# Designing a nanobody against an RTX toxin-activating lysine-acyltransferase

The target was an RTX toxin-activating lysine-acyltransferase from Azospirillaceae.

Target sequence: MDVMMPTDTAAPEAAPGGAAPAAPPAAPPHTVSHMFGEIVWLLTQSPIHRHLKLADLEWLVMPPLLAEQYRIYRDGTKPVGVVTWGYLSEEAEARLTAGERPQVGDWKSGDRCWIIDLVAPTTTAENLLAARMLDDLRQTALKGKAFKLQQTDPKTGERKVVEVGALQDSE

Starting nanobody, numbered sequentially along the chain: QVQLQESGGGLVQAGGSLRLSCAASGSLSNFLIVGWYRQAPGKQREFVAISLIGSTEYAGSVKGRFTISRDNAKNTVYLQMNSLEPEDTAVYYCNVHRGFGDYWGQGTQVTVSA

Here is the predicted structure of the unmutated complex.
Amino acid sequence: MDVMMPTDTAAPEAAPGGAAPAAPPAAPPHTVSHMFGEIVWLLTQSPIHRHLKLADLEWLVMPPLLAEQYRIYRDGTKPVGVVTWGYLSEEAEARLTAGERPQVGDWKSGDRCWIIDLVAPTTTAENLLAARMLDDLRQTALKGKAFKLQQTDPKTGERKVVEVGALQDSE
Amino acid sequence: QVQLQESGGGLVQAGGSLRLSCAASGSLSNFLIVGWYRQAPGKQREFVAISLIGSTEYAGSVKGRFTISRDNAKNTVYLQMNSLEPEDTAVYYCNVHRGFGDYWGQGTQVTVSA
Repeated sequence: MDVMMPTDTAAPEAAPGGAAPAAPPAAPPHTVSHMFGEIVWLLTQSPIHRHLKLADLEWLVMPPLLAEQYRIYRDGTKPVGVVTWGYLSEEAEARLTAGERPQVGDWKSGDRCWIIDLVAPTTTAENLLAARMLDDLRQTALKGKAFKLQQTDPKTGERKVVEVGALQDSE
Repeated sequence: QVQLQESGGGLVQAGGSLRLSCAASGSLSNFLIVGWYRQAPGKQREFVAISLIGSTEYAGSVKGRFTISRDNAKNTVYLQMNSLEPEDTAVYYCNVHRGFGDYWGQGTQVTVSA
């Protein structure tokens, strides 16, 4: 899964910073099926993901959902994005970078942290939703951890691996 | 908190060059998303250049003429502006993001005379 990160603009005089989606406070517990439904709802709005088969959800959605290796981003109560990640073995990483889909067991197979999927159908150059989600994840669920992701160069179509270093804080 | 300070603006003739600098008071390496925006009198602020995760993007009107870069060791973001045109006249702002928060500098004026 690749992410194009459009730009967002906010000026001190021209506009307040846009209402950026944030992870909301904890809501009452939801069932696994409820969270699955919200994730699938987002997938249907993605030009890439809407072509997945139902069977693909078993390897793409269920493993990170059950492992709690996902984060949903909301505008109010409305889901607007989701990121999933895995901790891969060397073998699982090699398969992923070779272009193969993750296997169900790959999501918790080692210690190599990877963003596996990012779905942000409403991302624009103005709101930078996809990029902000990754940056927020670096400050929250993946704080203190470096991670990798794949991006497709829109001009060449070539995939590349991008590494994001751990967020460093002063004591 | 991160504080941002732009410099390098001024008056330049059309066809000239300027390099804007934006000094950050915190560690710039902690910011994945840094950018430059501008606002001309009577217009809305517009995107100029942004350094994203693994890529850079430019507004069509400046592509090929402007280059964003950064030096994390110096905690500085740069905008190299070449082949300046009067339409580039604006206040230029640097911007960094941290999650869903963002930080803006106070701006530096660039004026391109014919």

Every structure and every effect on binding described here was computed, not measured.

## Round 1

Binder Phe31, in CDR1, only grazed target Arg138. Changing Phe31 to Tyr was predicted to be tolerated, ranking about level, and the starting design remained the parent sequence. The tyrosine hydrogen-bonded to target Glu171, which also engaged binder Asn30 and Arg98. Glu171 ends the chain and may be too mobile to reward such contacts.

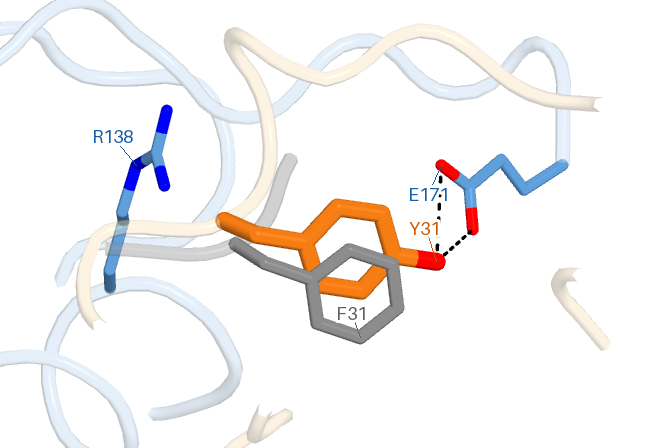
Phe31 to Tyr, with the old side chain in gray, the new one in orange, and target Arg138 and Glu171 in blue. Throughout, dashed lines are the polar contacts of just the one model drawn; the text goes by what most predictions agree on, which may be fewer bonds.

## Round 2

Two binder changes came together, Ser27 to Arg and Ile53 to Pro. Ser27 had no lasting partner, while Ile53, in CDR2, lay against target Leu134 and hydrogen-bonded through its backbone to Gln151.

The pair ranked better and entered the parent sequence. Arg27 hydrogen-bonded to target Gln168 and the Asp169 backbone and formed a salt bridge with Glu171. Pro53 left Leu134 but kept the backbone bond. Either the new polar contacts or a stiffer CDR2 could have helped.

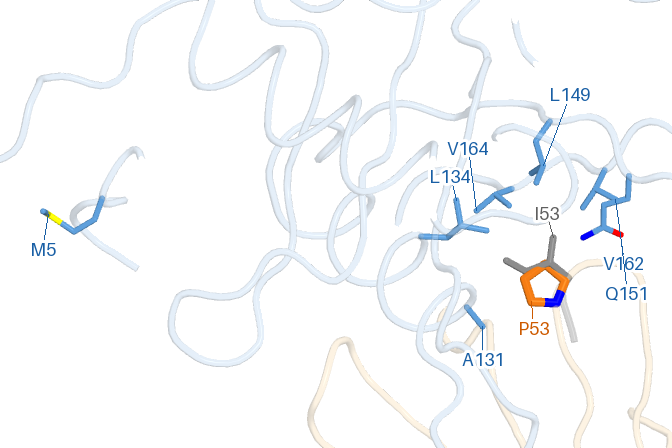
Ile53 to Pro, with target Leu134, Gln151 and Val162.

## Round 3

The change Gly101 to Arg altered a CDR3 residue with no consistent hold on the target. It was predicted to be advantageous and was carried forward. The arginine found no regular partner either, so the contacts did not explain the gain.

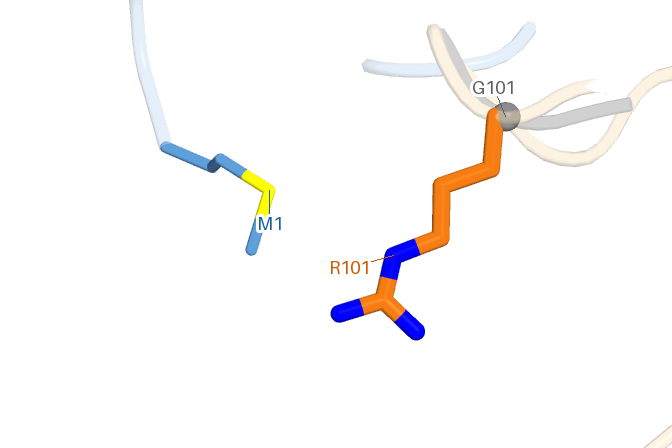
Gly101 to Arg, with target Met1.

## Round 4

In CDR1, Gly26 to Tyr accompanied Phe31 to Leu. The old residues brushed target Glu171 and Arg138, respectively. The variant ranked worse than the parent sequence. Tyr26 rested on target Ser170 and Leu31 stayed marginal, while the nanobody moved and its Arg98 left target Gln139. Either change might have reshaped the loop.

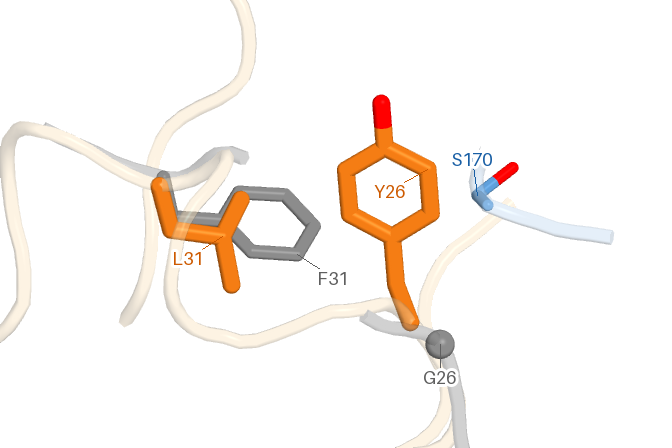
Gly26 to Tyr and Phe31 to Leu, with target Ser170 and the old binder overlaid on the new pose.

## Round 5

Binder Asn30 contacted target Leu167 and Gln168, hydrogen-bonding to the latter's backbone and, through its own backbone, to Arg138. Changing Asn30 to Leu ranked far worse. Leucine kept only the Arg138 bond and settled against target Glu171 as the binder repositioned. Its side chain cannot hydrogen-bond, which probably cost CDR1 an anchor.

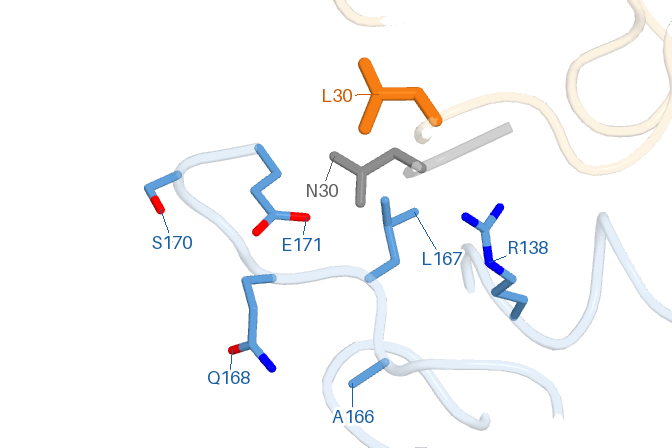
Asn30 to Leu, with target Arg138, Leu167, Gln168 and Glu171.

## Round 6

This round combined binder Leu32 to Gln and Phe100 to Gln. Leu32 sat against target Asp135, Arg138 and Val164, and Phe100, in CDR3, against target Tyr73, Arg132, Met133 and Asp136.

The pair was predicted to be severely damaging, and the nanobody could not be placed reliably. Polar amides were probably poor substitutes for hydrophobic packing, though the two effects were not separated.

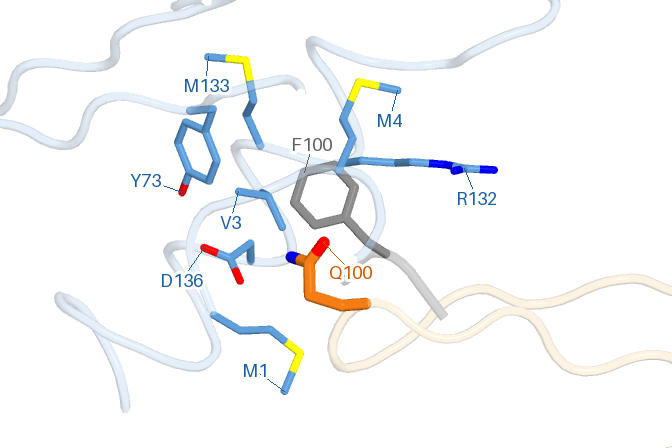
Phe100 to Gln, overlaid on the earlier pose, with target Tyr73, Arg132, Met133 and Asp136.

## Round 7

CDR3 received Gly99 to Ile and Asp102 to Ser. The glycine backbone had hydrogen-bonded to target Asp135, and the aspartate had formed a salt bridge with target Arg132. The design ranked far worse and yielded no trustworthy binding arrangement. Added bulk, the removed charge, or both may have been responsible.

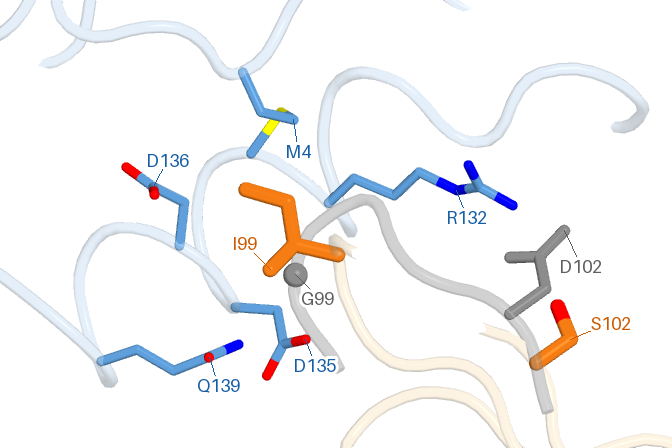
Gly99 to Ile and Asp102 to Ser, with target Arg132, Asp135 and Asp136.

## Round 8

Binder Phe100 to Leu replaced the ring lying among target Tyr73, Arg132, Met133 and Asp136. The change was predicted to be highly damaging. Leucine made no persistent contact, and the binder sat differently. Hydrophobicity alone seemed insufficient at a site that probably needed the reach and flat face of a ring.

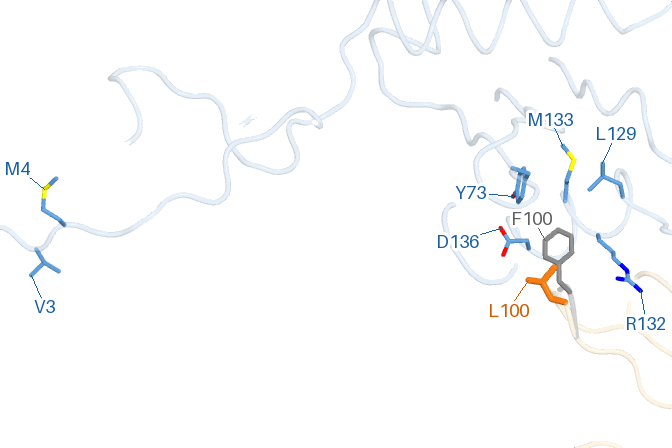
Phe100 to Leu, with target Tyr73, Leu129, Arg132 and Met133.

## Round 9

Binder Leu32 to Ile was paired with Pro53 to Leu. Leu32 touched target Asp135, Arg138 and Val164, and Pro53 held the backbone bond to target Gln151.

The result ranked worse. Ile32 kept the same neighbors, but Leu53 traded the bond for contact with target Val162, and the binder moved. The lost bond or isoleucine's different branching could have accounted for the decline.

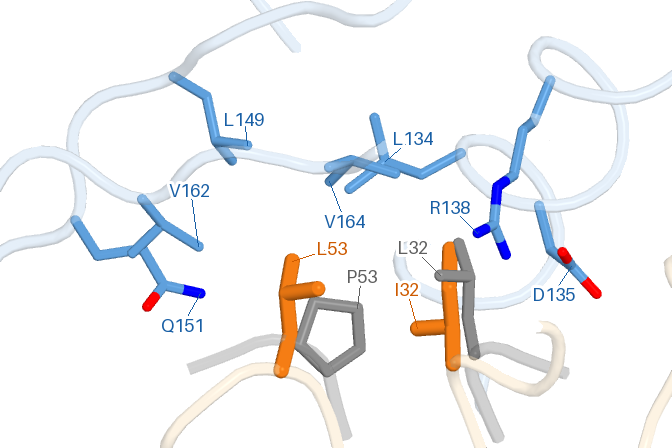
Leu32 to Ile and Pro53 to Leu, with target Asp135, Arg138, Gln151 and Val162.

## Round 10

Gly99 to Ile was tried alone, at the binder position whose backbone bonded to target Asp135. It ranked far worse, even with binder Asp102 intact. Isoleucine lost that bond and pressed against target Tyr73, Arg132 and Asp136, while binder Phe100 lost Tyr73, Arg132 and Met133. The new side chain apparently crowded the ring out of its site.

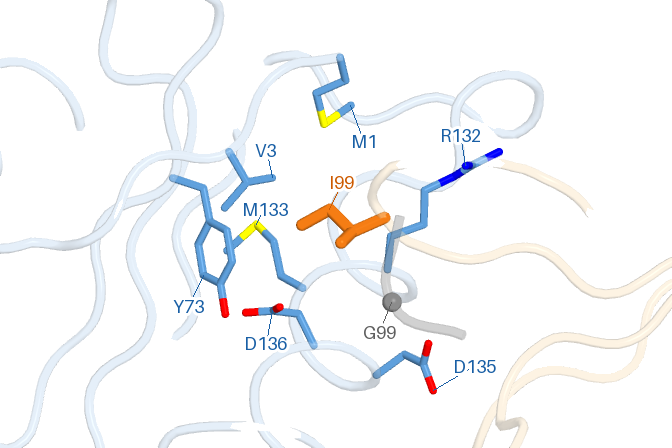
Gly99 to Ile, with target Tyr73, Arg132, Asp135 and Asp136.

## Round 11

The binder changes were Gly26 to Asn and Glu57 to Ile. Gly26 skimmed target Glu171, and Glu57, in CDR2, had no stable partner.

Together they ranked better and joined the parent sequence. Asn26 remained peripheral, whereas Ile57 and framework Phe47 both met target Ala125. This small hydrophobic patch was a plausible source of the gain, although neither change was tested alone.

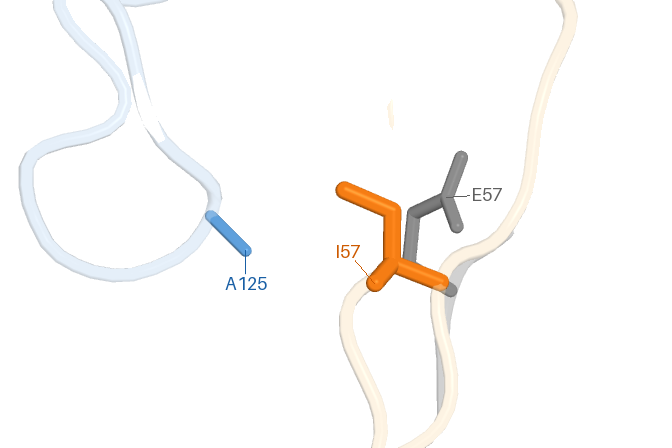
Glu57 to Ile, with target Ala125.

## Round 12

Binder Arg27 to Lys came with Gly54 to Met. Arg27 by then simply leaned on target Gln168, and the Gly54 backbone bonded to target Lys160.

The combination was predicted to be damaging. Lys27 hydrogen-bonded to Gln168, and Met54 kept its backbone bond while reaching target Leu149 and Val162. However, the binder moved, and its Asn30 lost packing with Gln168 and its Pro53 the bond to target Gln151. Those losses may have outweighed the additions.

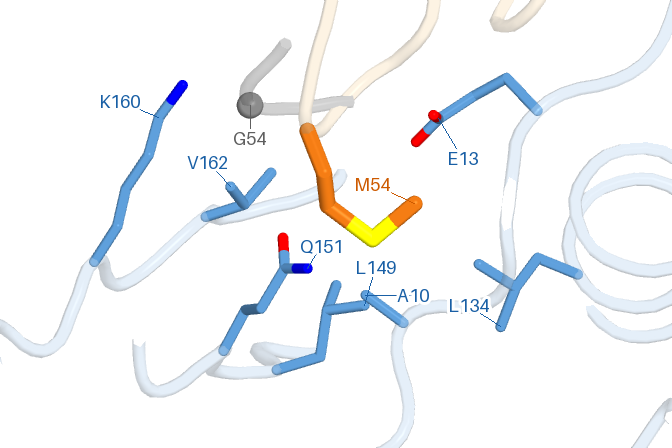
Gly54 to Met, with target Leu149, Gln151, Lys160 and Val162.

## Round 13

Binder Phe31 to Glu put a charge where the ring had lightly touched target Arg138. It ranked far worse, with no dependable placement on the target. So faint a contact did not explain the drop. Since tyrosine was tolerated and the leucine-containing variant ranked worse, an aromatic ring here may have supported CDR1's shape.

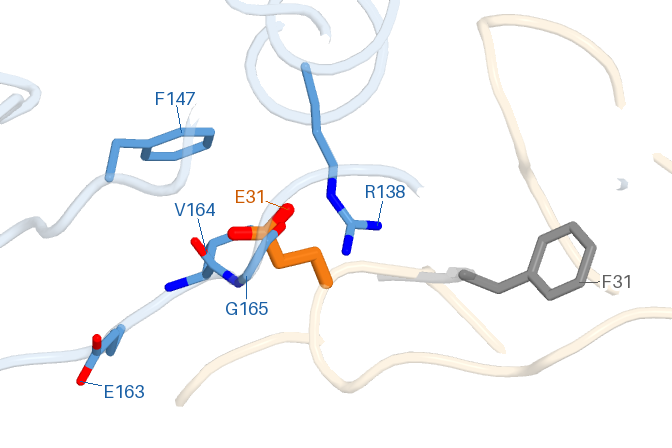
Phe31 to Glu, overlaid on the earlier pose, with target Arg138, Glu163 and Val164.

## Round 14

Binder Leu32 to Pro altered the residue nestled among target Asp135, Arg138 and Val164. This was predicted to be strongly damaging. Proline kept the first two neighbors but lost Val164, which binder Pro53 now touched. Its short ring probably underfilled the site and may have strained the backbone.

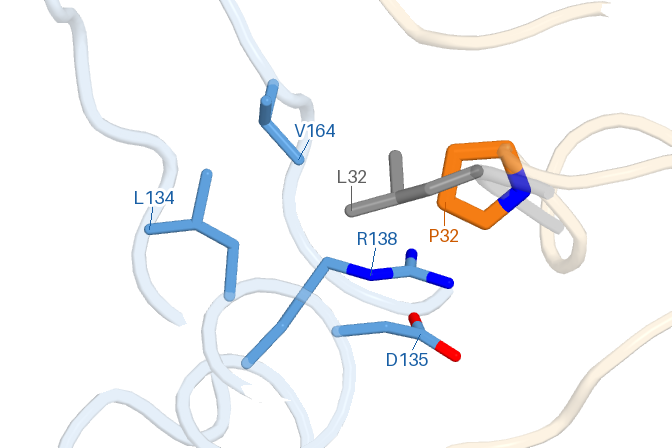
Leu32 to Pro, with target Leu134, Asp135, Arg138 and Val164.

## Round 15

Next came binder Leu32 to Phe and Pro53 to Val. The leucine contacted target Asp135, Arg138 and Val164, and the proline backbone bonded to Gln151.

The variant ranked far worse. Phe32 gained target Ala131 and Leu134 but lost Arg138, while Val53 met target Val162 and Val164 without the Gln151 bond. Extra hydrophobic contact apparently did not compensate, though neither change could be singled out.

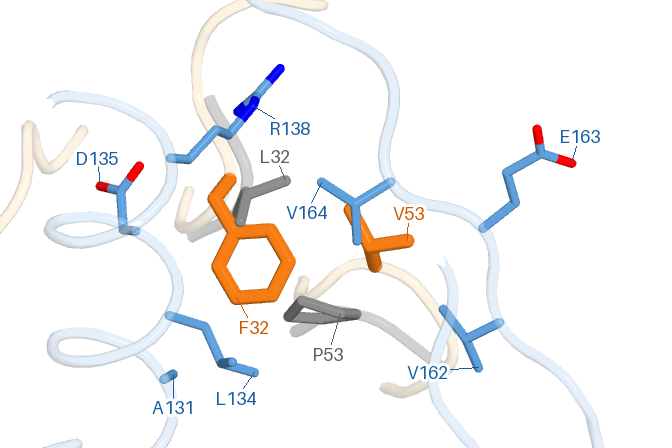
Leu32 to Phe and Pro53 to Val, with target Ala131, Leu134, Arg138 and Val164.

## Round 16

Binder Asn26 to Asp was combined with Arg98 to Tyr. Asn26 just reached target Glu171, and Arg98 rested against target Gln139. The pair ranked worse. Tyr98 kept that contact, but Asp26 brought a negative charge near Glu171, and binder Phe100 lost target Leu129 and Met133. Repulsion or a disturbed CDR3 could have contributed.

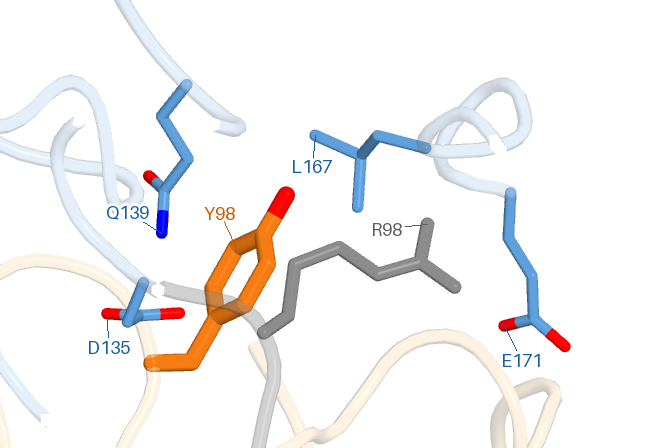
Arg98 to Tyr, with target Asp135, Gln139 and Glu171.

## Round 17

Binder Ile33 to Gly and Ile50 to Leu were made together. Ile33 covered target Ala131 and Arg132, and Ile50 touched target Leu128. The changes were predicted to be very damaging. Leu50 retained its partner, but Gly33 disengaged and binder Phe47 lost target Ala125. Removing the Ile33 side chain seemed the likelier cause, though it was not isolated.

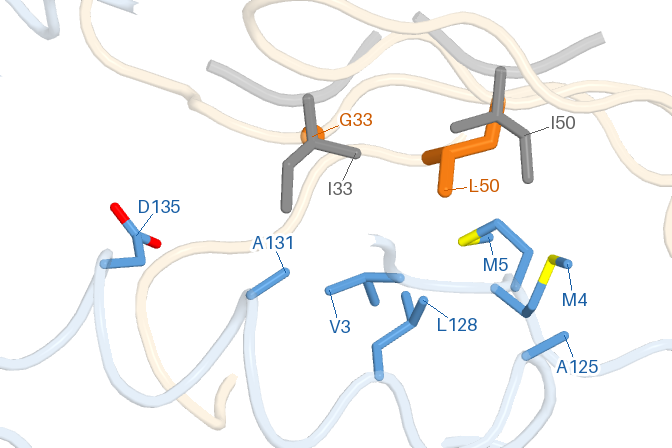
Ile33 to Gly and Ile50 to Leu, with target Ala125, Leu128 and Ala131.

## The final design and what the target favors

The best design came from round 11 and carried Gly26 to Asn, Ser27 to Arg, Ile53 to Pro, Glu57 to Ile and Gly101 to Arg. It ranked far better than the start, with a confidently predicted interface.

Final sequence: QVQLQESGGGLVQAGGSLRLSCAASNRLSNFLIVGWYRQAPGKQREFVAISLPGSTIYAGSVKGRFTISRDNAKNTVYLQMNSLEPEDTAVYYCNVHRGFRDYWGQGTQVTVSA

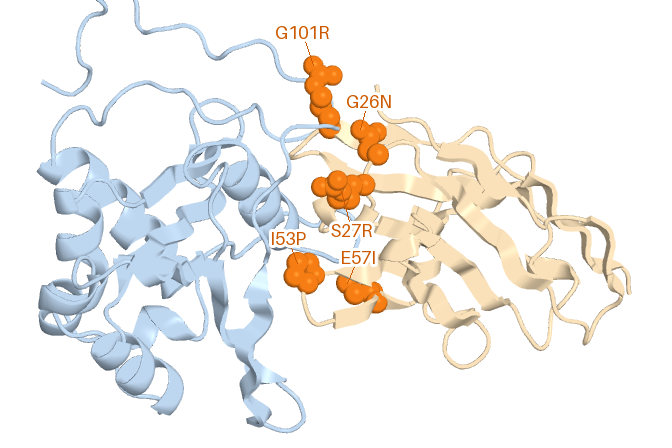
The final complex, with the target in pale blue, the binder in pale orange and side chains that differ from the start as orange spheres.

The predictions favored closely fitted hydrophobic side chains along the target helix bearing Arg132, Asp135 and Arg138: an aromatic ring at binder position 100, leucine at 32 and probably isoleucine at 33. Glycine at 99 appeared to leave room for that ring. Nearby, binder Ile50 covered target Leu128, and binder Ile57 and Phe47 covered target Ala125.

Around this core, the preferred design kept polar links from binder Asn30 to target Gln168, from binder His97 and Asp102 to target Arg132, and from the CDR2 backbone at Pro53 and Gly54 to target Gln151 and Lys160. An aromatic residue at binder position 31 and arginine at 101 were also favored, despite little direct contact.

The predictions disfavored shrinking the core side chains or making them polar, adding bulk at 99, replacing the amide at 30 with leucine, and placing an acid at 31. Variants that gained contacts while giving up established hydrogen bonds ranked worse.